# Fitting a minibinder to a bacterial phosphohistidine phosphatase

A surface that mixes carboxylates, amides and hydrocarbon side chains poses a chemical problem: a binder must cover it while compensating for the water that polar groups lose. Such is the site on our target, phosphohistidine phosphatase from Pseudoalteromonas luteoviolacea. The binder has 63 residues and meets it with two helices and a loop.

Target sequence: MKTLRLVRHAKSSWKDSSLDDFDRPLKPKGIARAGKLAATLGPLPDTQIVTSPAKRAIDTAKILHRGFAPKNDLLRCDALYTFDPESLIDAIMQCDECFNDICIVAHNPAITAVVNLLGAPNLNNVVTCGYVELSLNAYSWEQATTKKMNYIRHLFLD

Starting binder: QPLTPEEERRAEKMRAFRRVMREAKAAAAERGGTATFSLDDLLRFRELGEEVEEELSARWKAQ

This is the structural model for those sequences.
Amino acid sequence: MKTLRLVRHAKSSWKDSSLDDFDRPLKPKGIARAGKLAATLGPLPDTQIVTSPAKRAIDTAKILHRGFAPKNDLLRCDALYTFDPESLIDAIMQCDECFNDICIVAHNPAITAVVNLLGAPNLNNVVTCGYVELSLNAYSWEQATTKKMNYIRHLFLD
Amino acid sequence: QPLTPEEERRAEKMRAFRRVMREAKAAAAERGGTATFSLDDLLRFRELGEEVEEELSARWKAQ
């Protein structure tokens, strides 16, 4: 049994116009919401968090990592810095089969398109710091596009 | 192991999704741009995940 947790990074700031998109930081409200999401989900010791390297994604992932208290260190994945749903699907399919529970922190519109494609209910948008949980009865992540994924829940903490 | 009929239909929908994505990206590249997706595009992809491949292919060829 594999668990896929998809998180759109928390609300980020445009206040400093000198920063590139990659370097945009979280807003204070975004930091607070990520903390609330982590507390709501509770400890997840067996989850492997994998994040886009963008600052807003890494900082969201660090907050989740603190609250989930997982055994494994946070992993960065350059392929997750993408807005393309096809690229996000490919990154998911390429996850090492030794990971049975992964939490991916990434970006819209890719996150919204992918959750709908993989079996979530018809969600019109995954909000910032939105969380979607799916399960897959398979031994490899390559099977994510052929084996049935089961929708478990979503959490949008507005 | 062989796929169930449901799994085979899901695999076919995934292949259709990838074909539509490639066609959209190719069309954007011919215009010198990068494919981007609005809420309407996301709703279209949701329908595509549930609809017949022939309908999808016809829409992109008509552009």
């Amino acid at each position: 049994m594999k668990t896929l947790r998809l998180v759109r990074h928390a609300k980020s700031s445009w206040k400093d116009s000198s920063l590139d998109d990659f370097d945009r930081p979280l807003k204070p409200k975004g930091i607070a919401r990520a903390g609330k999401l982590a507390a709501t989900l509770g400890p997840l010791p067996d989850t492997q968090i994998v994040t886009s390297p963008a600052k807003r994604a890494i900082d969201t992932a660090k907050i989740l990592h603190r609250g989930f208290a997982p055994k494994n260190d946070l992993l960065r994945c350059d392929a997750l810095y993408t807005f393309d749903p096809e690229s996000l699907i490919d990154a998911i399919m390429q996850c090492d089969e030794c990971f049975n529970d992964i939490c991916i922190v990434a970006h819209n519109p890719a996150i919204t398109a992918v959750v709908n494609l993989l079996g979530a209910p018809n969600l019109n948008n995954v909000v910032t710091c939105g969380y979607v949980e799916l399960s897959l009865n398979a031994y490899s992540w390559e099977q994510a596009t052929t084996k049935k994924m089961n929708y478990i829940r979503h959490l949008f903490l507005d | 192991q062989p796929l169930t009929p449901e799994e085979e239909r899901r695999a076919e929908k995934m292949r259709a999704f990838r074909r539509v994505m490639r066609e959209a990206k190719a069309a954007a590249a011919e215009r010198g741009g990068t494919a981007t997706f609005s809420l309407d595009d996301l709703l279209r992809f949701r329908e595509l995940g549930e609809e017949v491949e022939e309908e999808l292919s016809a829409r992109w060829k008509a552009q």

All structures and effects on binding here come from prediction, so they are plausible guesses rather than measurements. Each mutant is compared with the baseline, the best design so far. Substitutions are always in the binder, and every residue numbered above 63 belongs to the target.

## Phe37 to Leu

Changing Phe37 to Leu is predicted to be very harmful. This loop phenylalanine only grazes the target's Pro85 and Pro109, yet the mutant cannot be placed reliably on the target. Such light contacts hardly explain the loss; perhaps the ring also supports the loop's shape.

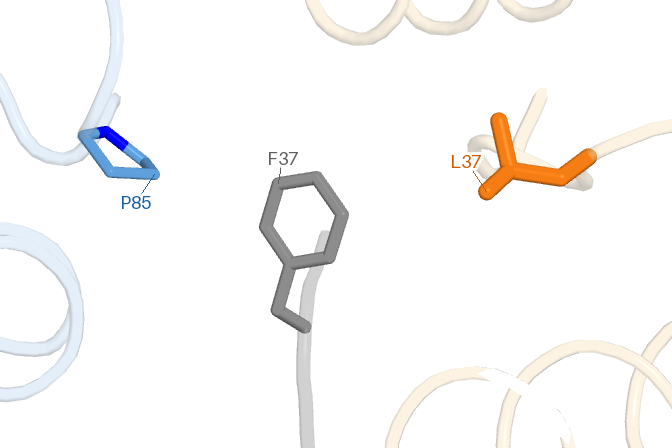
Phe37 to Leu overlaid on the baseline pose near target Pro85, with the old side chain gray, the new one orange and target residues blue. Each close-up shows one of several predicted models, with close polar atoms joined by dashes; the text counts only contacts that most of the models share.

## Met14 to Ser

Met14 to Ser is also predicted to do great harm. In the baseline, this helix 1 methionine rests against target Thr145, whereas the mutant has no dependable binding mode. Serine is short and polar, and probably cannot fill the same space.

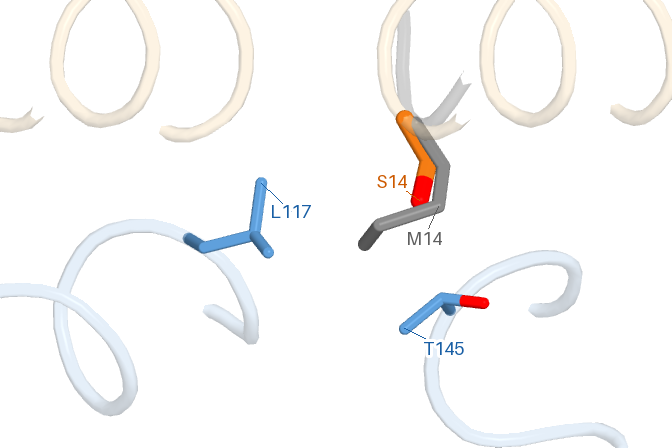
Met14 to Ser, with target Leu117 and Thr145.

## Phe17 to Gln and Arg46 to Gln

Together, Phe17 to Gln and Arg46 to Gln are predicted to be strongly harmful. Phe17, in helix 1, lies against target Pro85, Glu86 and Leu117. Arg46, in helix 2, touches Asn116 and Asn122 and hydrogen-bonds to Asn124. With two glutamines, the arrangement of the complex becomes uncertain. The mutant gives up both a hydrophobic ring and a positive charge, so neither substitution can be blamed alone.

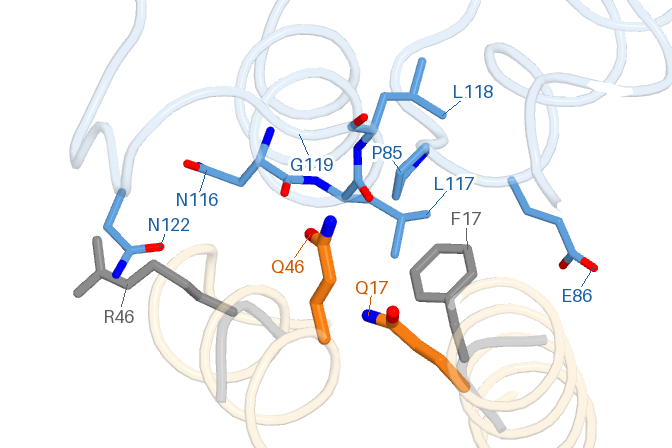
Phe17 to Gln and Arg46 to Gln overlaid on the baseline pose, with target Pro85, Glu86, Asn116, Leu117 and Asn122.

## Met21 to Tyr

The prediction for Met21 to Tyr is severe harm. Methionine reaches from helix 1 to target Pro85 and Glu86, while tyrosine yields no convincing complex. A flexible chain may fit here in a way that a broad, rigid ring cannot.

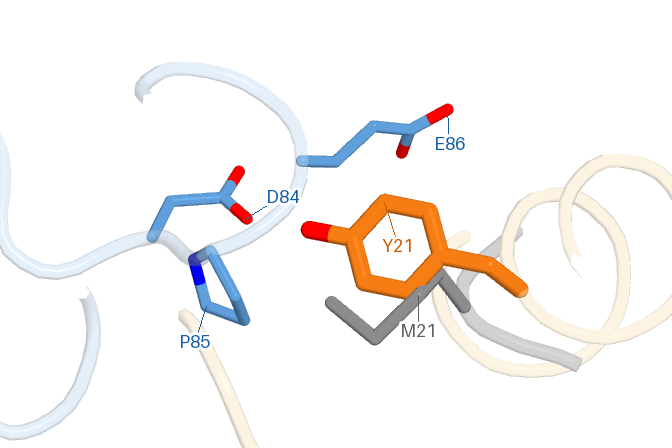
Met21 to Tyr overlaid on the baseline pose, beside target Asp84, Pro85 and Glu86.

## Glu7 to Asn

Glu7 to Asn is predicted to be very harmful, leaving the starting design as the baseline. The glutamate, early in helix 1, leans on target Lys147, and its replacement leaves the binder's position in doubt. Negative charge may suit that lysine or stabilize the start of the helix, but this contact alone does not explain so large an effect.

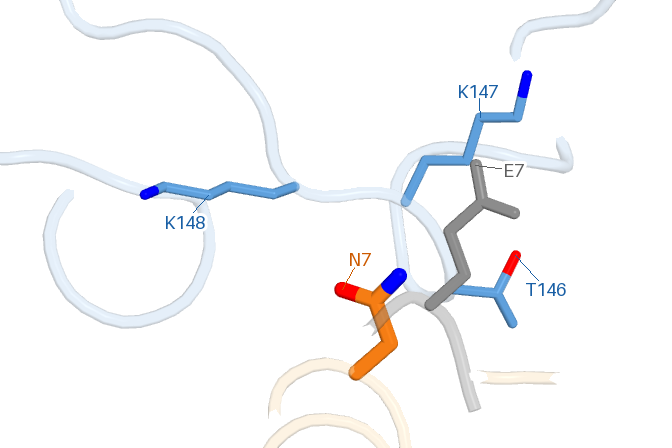
Glu7 to Asn, with target Thr146, Lys147 and Lys148.

## Phe17 to Leu

Phe17 to Leu is predicted to be very helpful, and this mutant becomes the baseline. Leucine keeps the ring's contact with target Leu117 but gives up Pro85 and Glu86. Along helix 1, Arg10 gains a hydrogen bond to the Leu117 backbone, Ala11 meets Thr146, and Arg18 meets Ile89. Meanwhile, binder Glu7, Met21 and Leu42 lose touch with Lys147, Pro85 and Pro109, respectively.

A smaller side chain that is still hydrophobic may let the helix settle more comfortably. A residue can thus touch less of the target while the modelled interface improves.

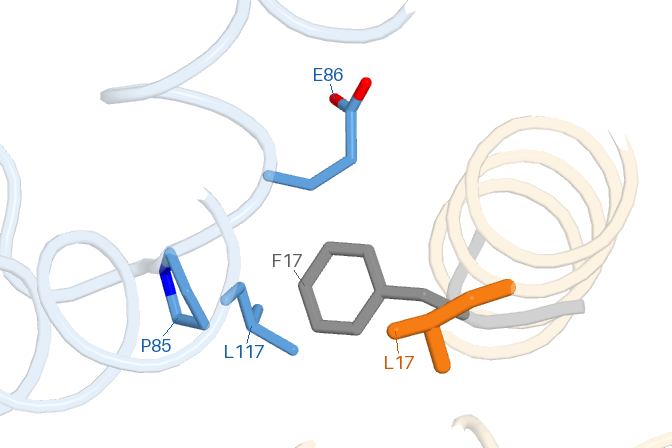
Phe17 to Leu, with target Pro85, Glu86 and Leu117.

## Arg10 to Thr

A large harmful effect is predicted for Arg10 to Thr. From helix 1, the arginine hydrogen-bonds to the backbone of target Leu117 and Leu118 and lies against Lys148. The mutant finds no reliable placement, presumably because threonine lacks the reach and the multiple donors needed to engage those carbonyls.

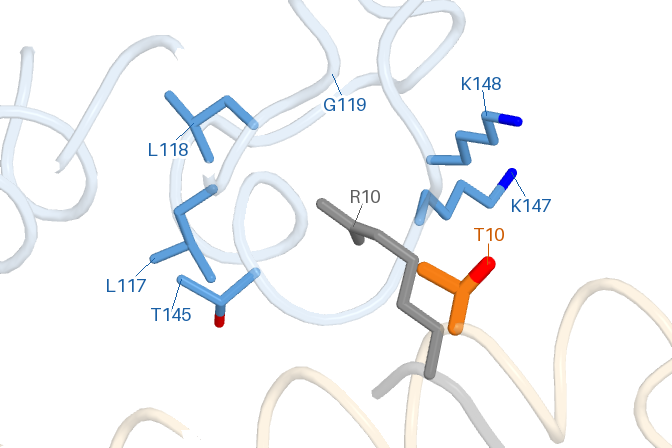
Arg10 to Thr, with target residues including Leu117, Leu118 and Lys148.

## Arg18 to Ile

Changing Arg18 to Ile is predicted to be highly harmful. This helix 1 arginine forms salt bridges with target Glu86 and Asp90 and also touches Ile89. With isoleucine, no trustworthy complex emerges. A hydrocarbon side chain might suit Ile89, but it offers nothing to the two carboxylates.

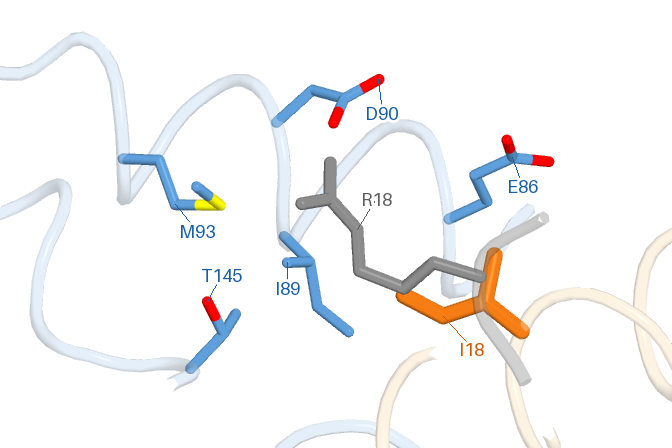
Arg18 to Ile, with target residues including Glu86, Ile89 and Asp90.

## Phe37 to Lys

Phe37 to Lys is predicted to be very harmful. In this baseline the loop's ring sits against target Pro85; with lysine, the binding mode is unresolved. Since leucine also fares badly here, hydrophobicity alone seems insufficient, and the flat aromatic face may be what matters.

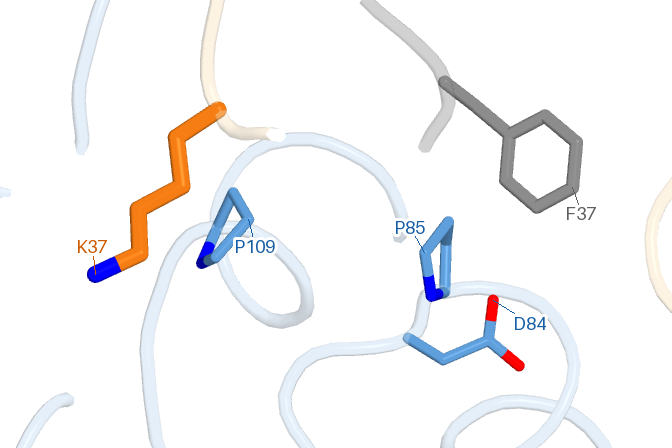
Phe37 to Lys overlaid on the baseline pose, with target Asp84, Pro85 and Pro109.

## Gly33 to Arg and Asp40 to Arg

The pair Gly33 to Arg and Asp40 to Arg is predicted to be helpful, and both enter the baseline. Neither position 33 in the loop nor position 40 in helix 2 touches the target consistently, before or after. Elsewhere, binder Arg10 gains a hydrogen bond to the backbone of target Thr146. Added positive charge might complement the site's acidic residues from a distance, but the contacts give no direct explanation, and neither substitution can take the credit alone.

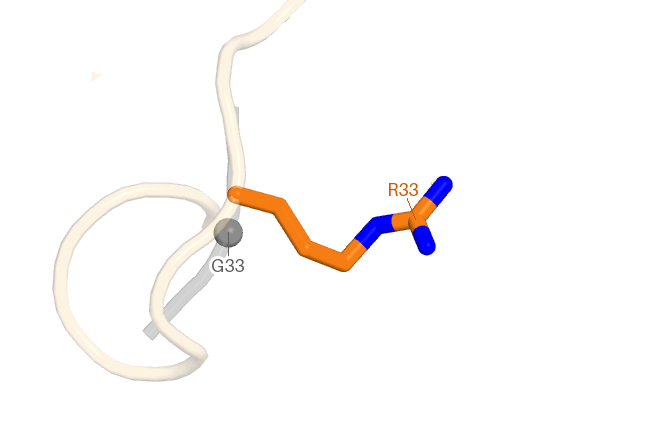
Gly33 to Arg, with no target residue close enough to draw.

## Leu39 to Val

Leu39 to Val is predicted to cause substantial harm. The helix 2 leucine touches target Asn116 and Asn124, whereas valine touches Thr112, Ala113 and Asn116. Binder Glu7 regains Lys147, but Arg10 loses hydrogen bonds to the backbone of Thr145, Thr146 and Lys147. The shorter, beta-branched side chain may shift how the binder sits, with costs on the other helix.

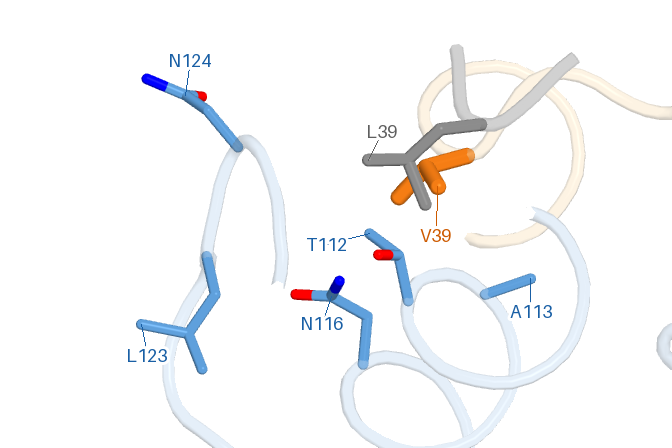
Leu39 to Val, with target Thr112, Ala113, Asn116, Leu123 and Asn124.

## Lys25 to Leu

For Lys25 to Leu, the predicted effect is strongly harmful. This helix 1 lysine makes salt bridges with target Asp84 and Glu86 and a hydrogen bond with Ser87. Leucine can make none of these, which probably explains why the mutant has no well-defined position on the target.

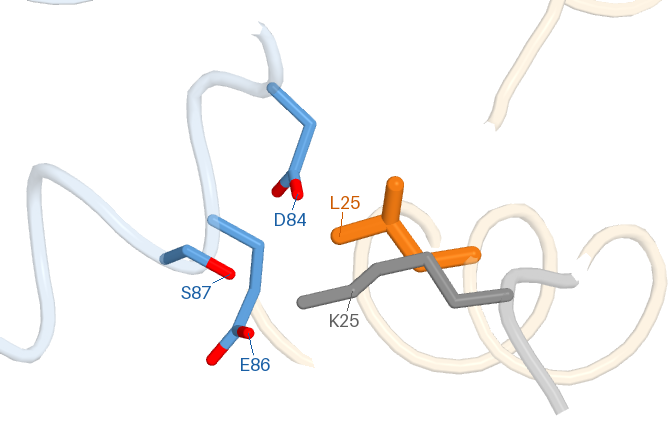
Lys25 to Leu overlaid on the baseline pose, with target Asp84, Glu86 and Ser87.

## Arg22 to His

Arg22 to His is predicted to be very harmful. Arginine extends from helix 1 to form a salt bridge with target Glu86, while histidine makes no lasting contact. Binder Arg10 also loses its bond to the Thr146 backbone. Being shorter and mostly uncharged at neutral pH, histidine is probably a poor partner for the carboxylate.

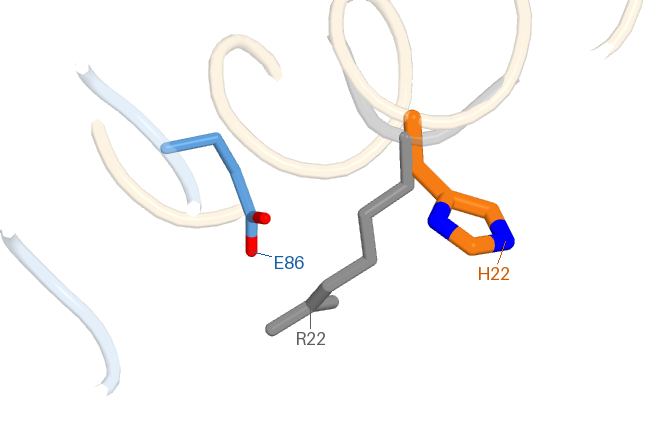
Arg22 to His, with target Glu86.

## Arg46 to Leu

Changing Arg46 to Leu is predicted to be helpful, and the substitution is carried forward. In the preceding baseline, this helix 2 arginine hydrogen-bonds to the backbone of target Asn116 and touches Leu117. Leucine keeps only the Leu117 contact, and binder Arg10 loses bonds to the backbone of Leu118, Thr146 and Lys147.

These losses do not explain an improvement. One possibility is that leucine joins binder Leu17 and Leu42 in a hydrophobic cluster around target Leu117, avoiding the cost of partly burying a charge.

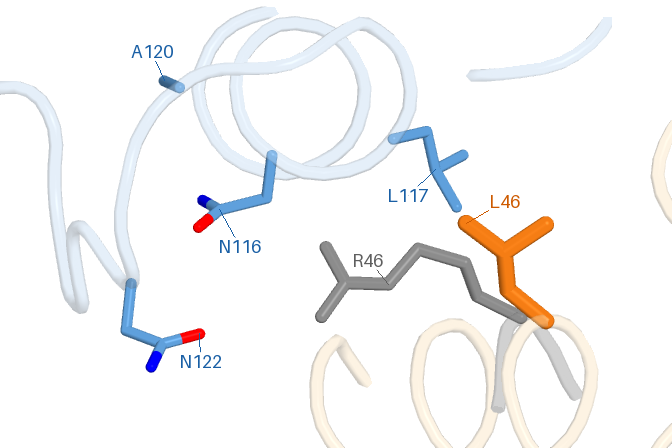
Arg46 to Leu, with target Asn116, Leu117, Ala120 and Asn122.

## Leu42 to Val

Leu42 to Val is predicted to be harmless but no real improvement, so the baseline keeps leucine. Either side chain reaches target Leu117 from helix 2. In the mutant, binder Glu7, Phe37 and Leu39 gain contacts with Lys147, Asp84 and Ala113, respectively. This position seems to tolerate the same shortening that is costly at position 39.

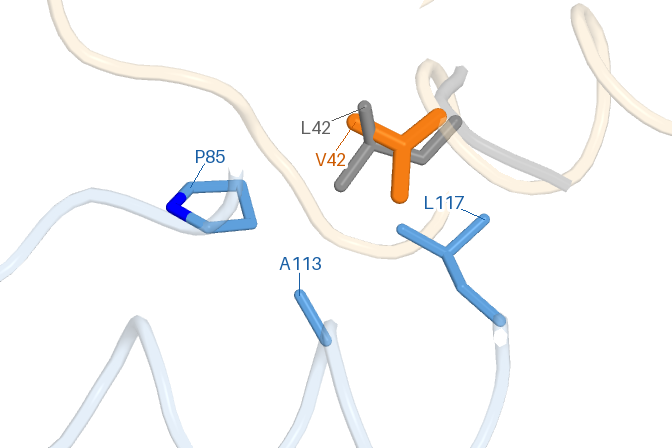
Leu42 to Val, with target Pro85, Ala113 and Leu117.

## Leu46 to Asp

The substitution Leu46 to Asp is predicted to be harmful. Aspartate does not maintain leucine's contact with target Leu117, and neighboring binder Leu42 loses it too. A short, strongly hydrated carboxylate probably disrupts the nonpolar packing between helix 2 and the target.

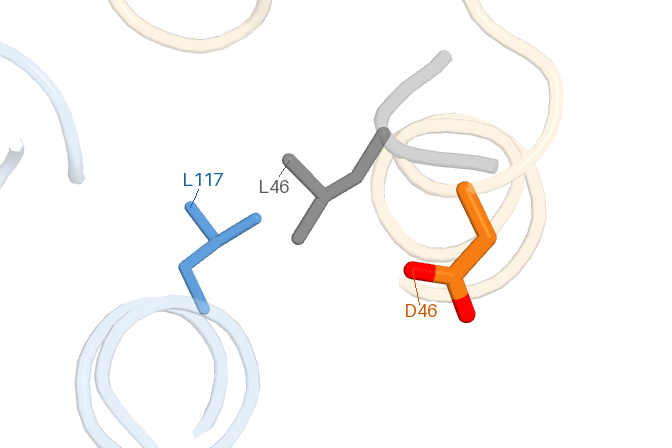
Leu46 to Asp, with target Leu117.

## Ala16 to Leu

Ala16 to Leu is predicted to be neutral and is not retained. Neither residue makes persistent contact with the target from this helix 1 position, although binder Glu7 regains Lys147. The extra bulk presumably lies outside the interface.

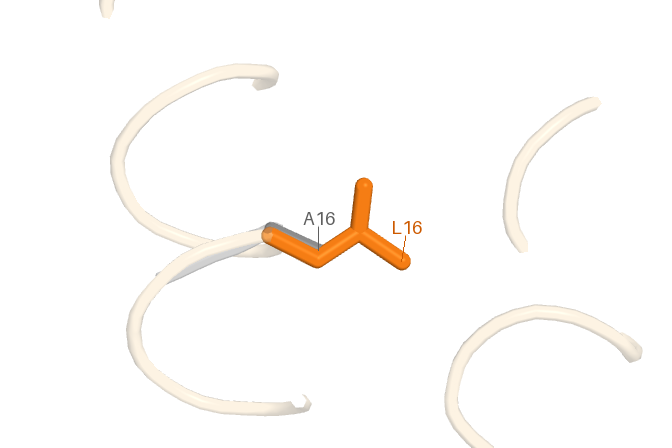
Ala16 to Leu, with no target residue near enough to show.

## The resulting design and what the target favors

The best design carries Phe17 to Leu, Gly33 to Arg, Asp40 to Arg and Arg46 to Leu. It is predicted to be far better than the start, and its interface is modelled with confidence.

Final binder: QPLTPEEERRAEKMRALRRVMREAKAAAAERGRTATFSLRDLLRFLELGEEVEEELSARWKAQ

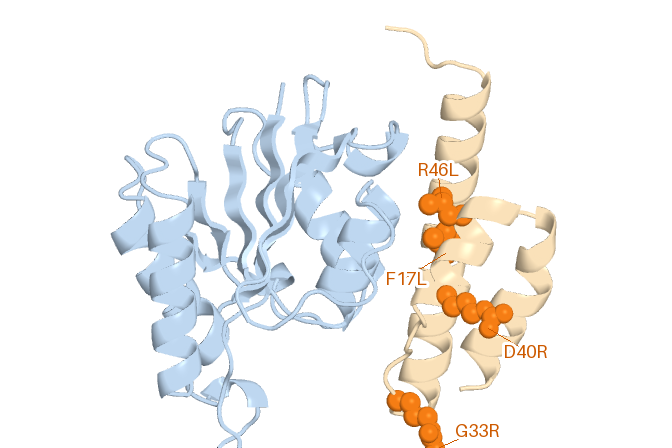
The whole final complex, with the target pale blue, the binder pale orange and side chains that differ from the start as orange spheres.

The predictions favor long, positive side chains at binder positions 18, 22 and 25, facing the target's acidic patch of Asp84, Glu86 and Asp90. They also favor arginine at position 10, where it reaches the target backbone at Leu117. Around the side chain of that same leucine, the preference is aliphatic: leucine at binder positions 17 and 46, and leucine or valine at 42.

Beside these patches, the predictions support keeping binder Met14 against target Thr145, Met21 against Glu86, aromatic Phe37 against Pro85 and Leu39 against Asn116. Binder Glu7 and the Arg33 and Arg40 pair are favored too, for less clear reasons.

The changes to avoid, on these predictions, are removing positive charge opposite the acidic patch, shortening the side chains at 10, 14 or 39, placing a bulky ring at 17 or 21, losing the ring at 37, and pointing a carboxylate from position 46 toward target Leu117.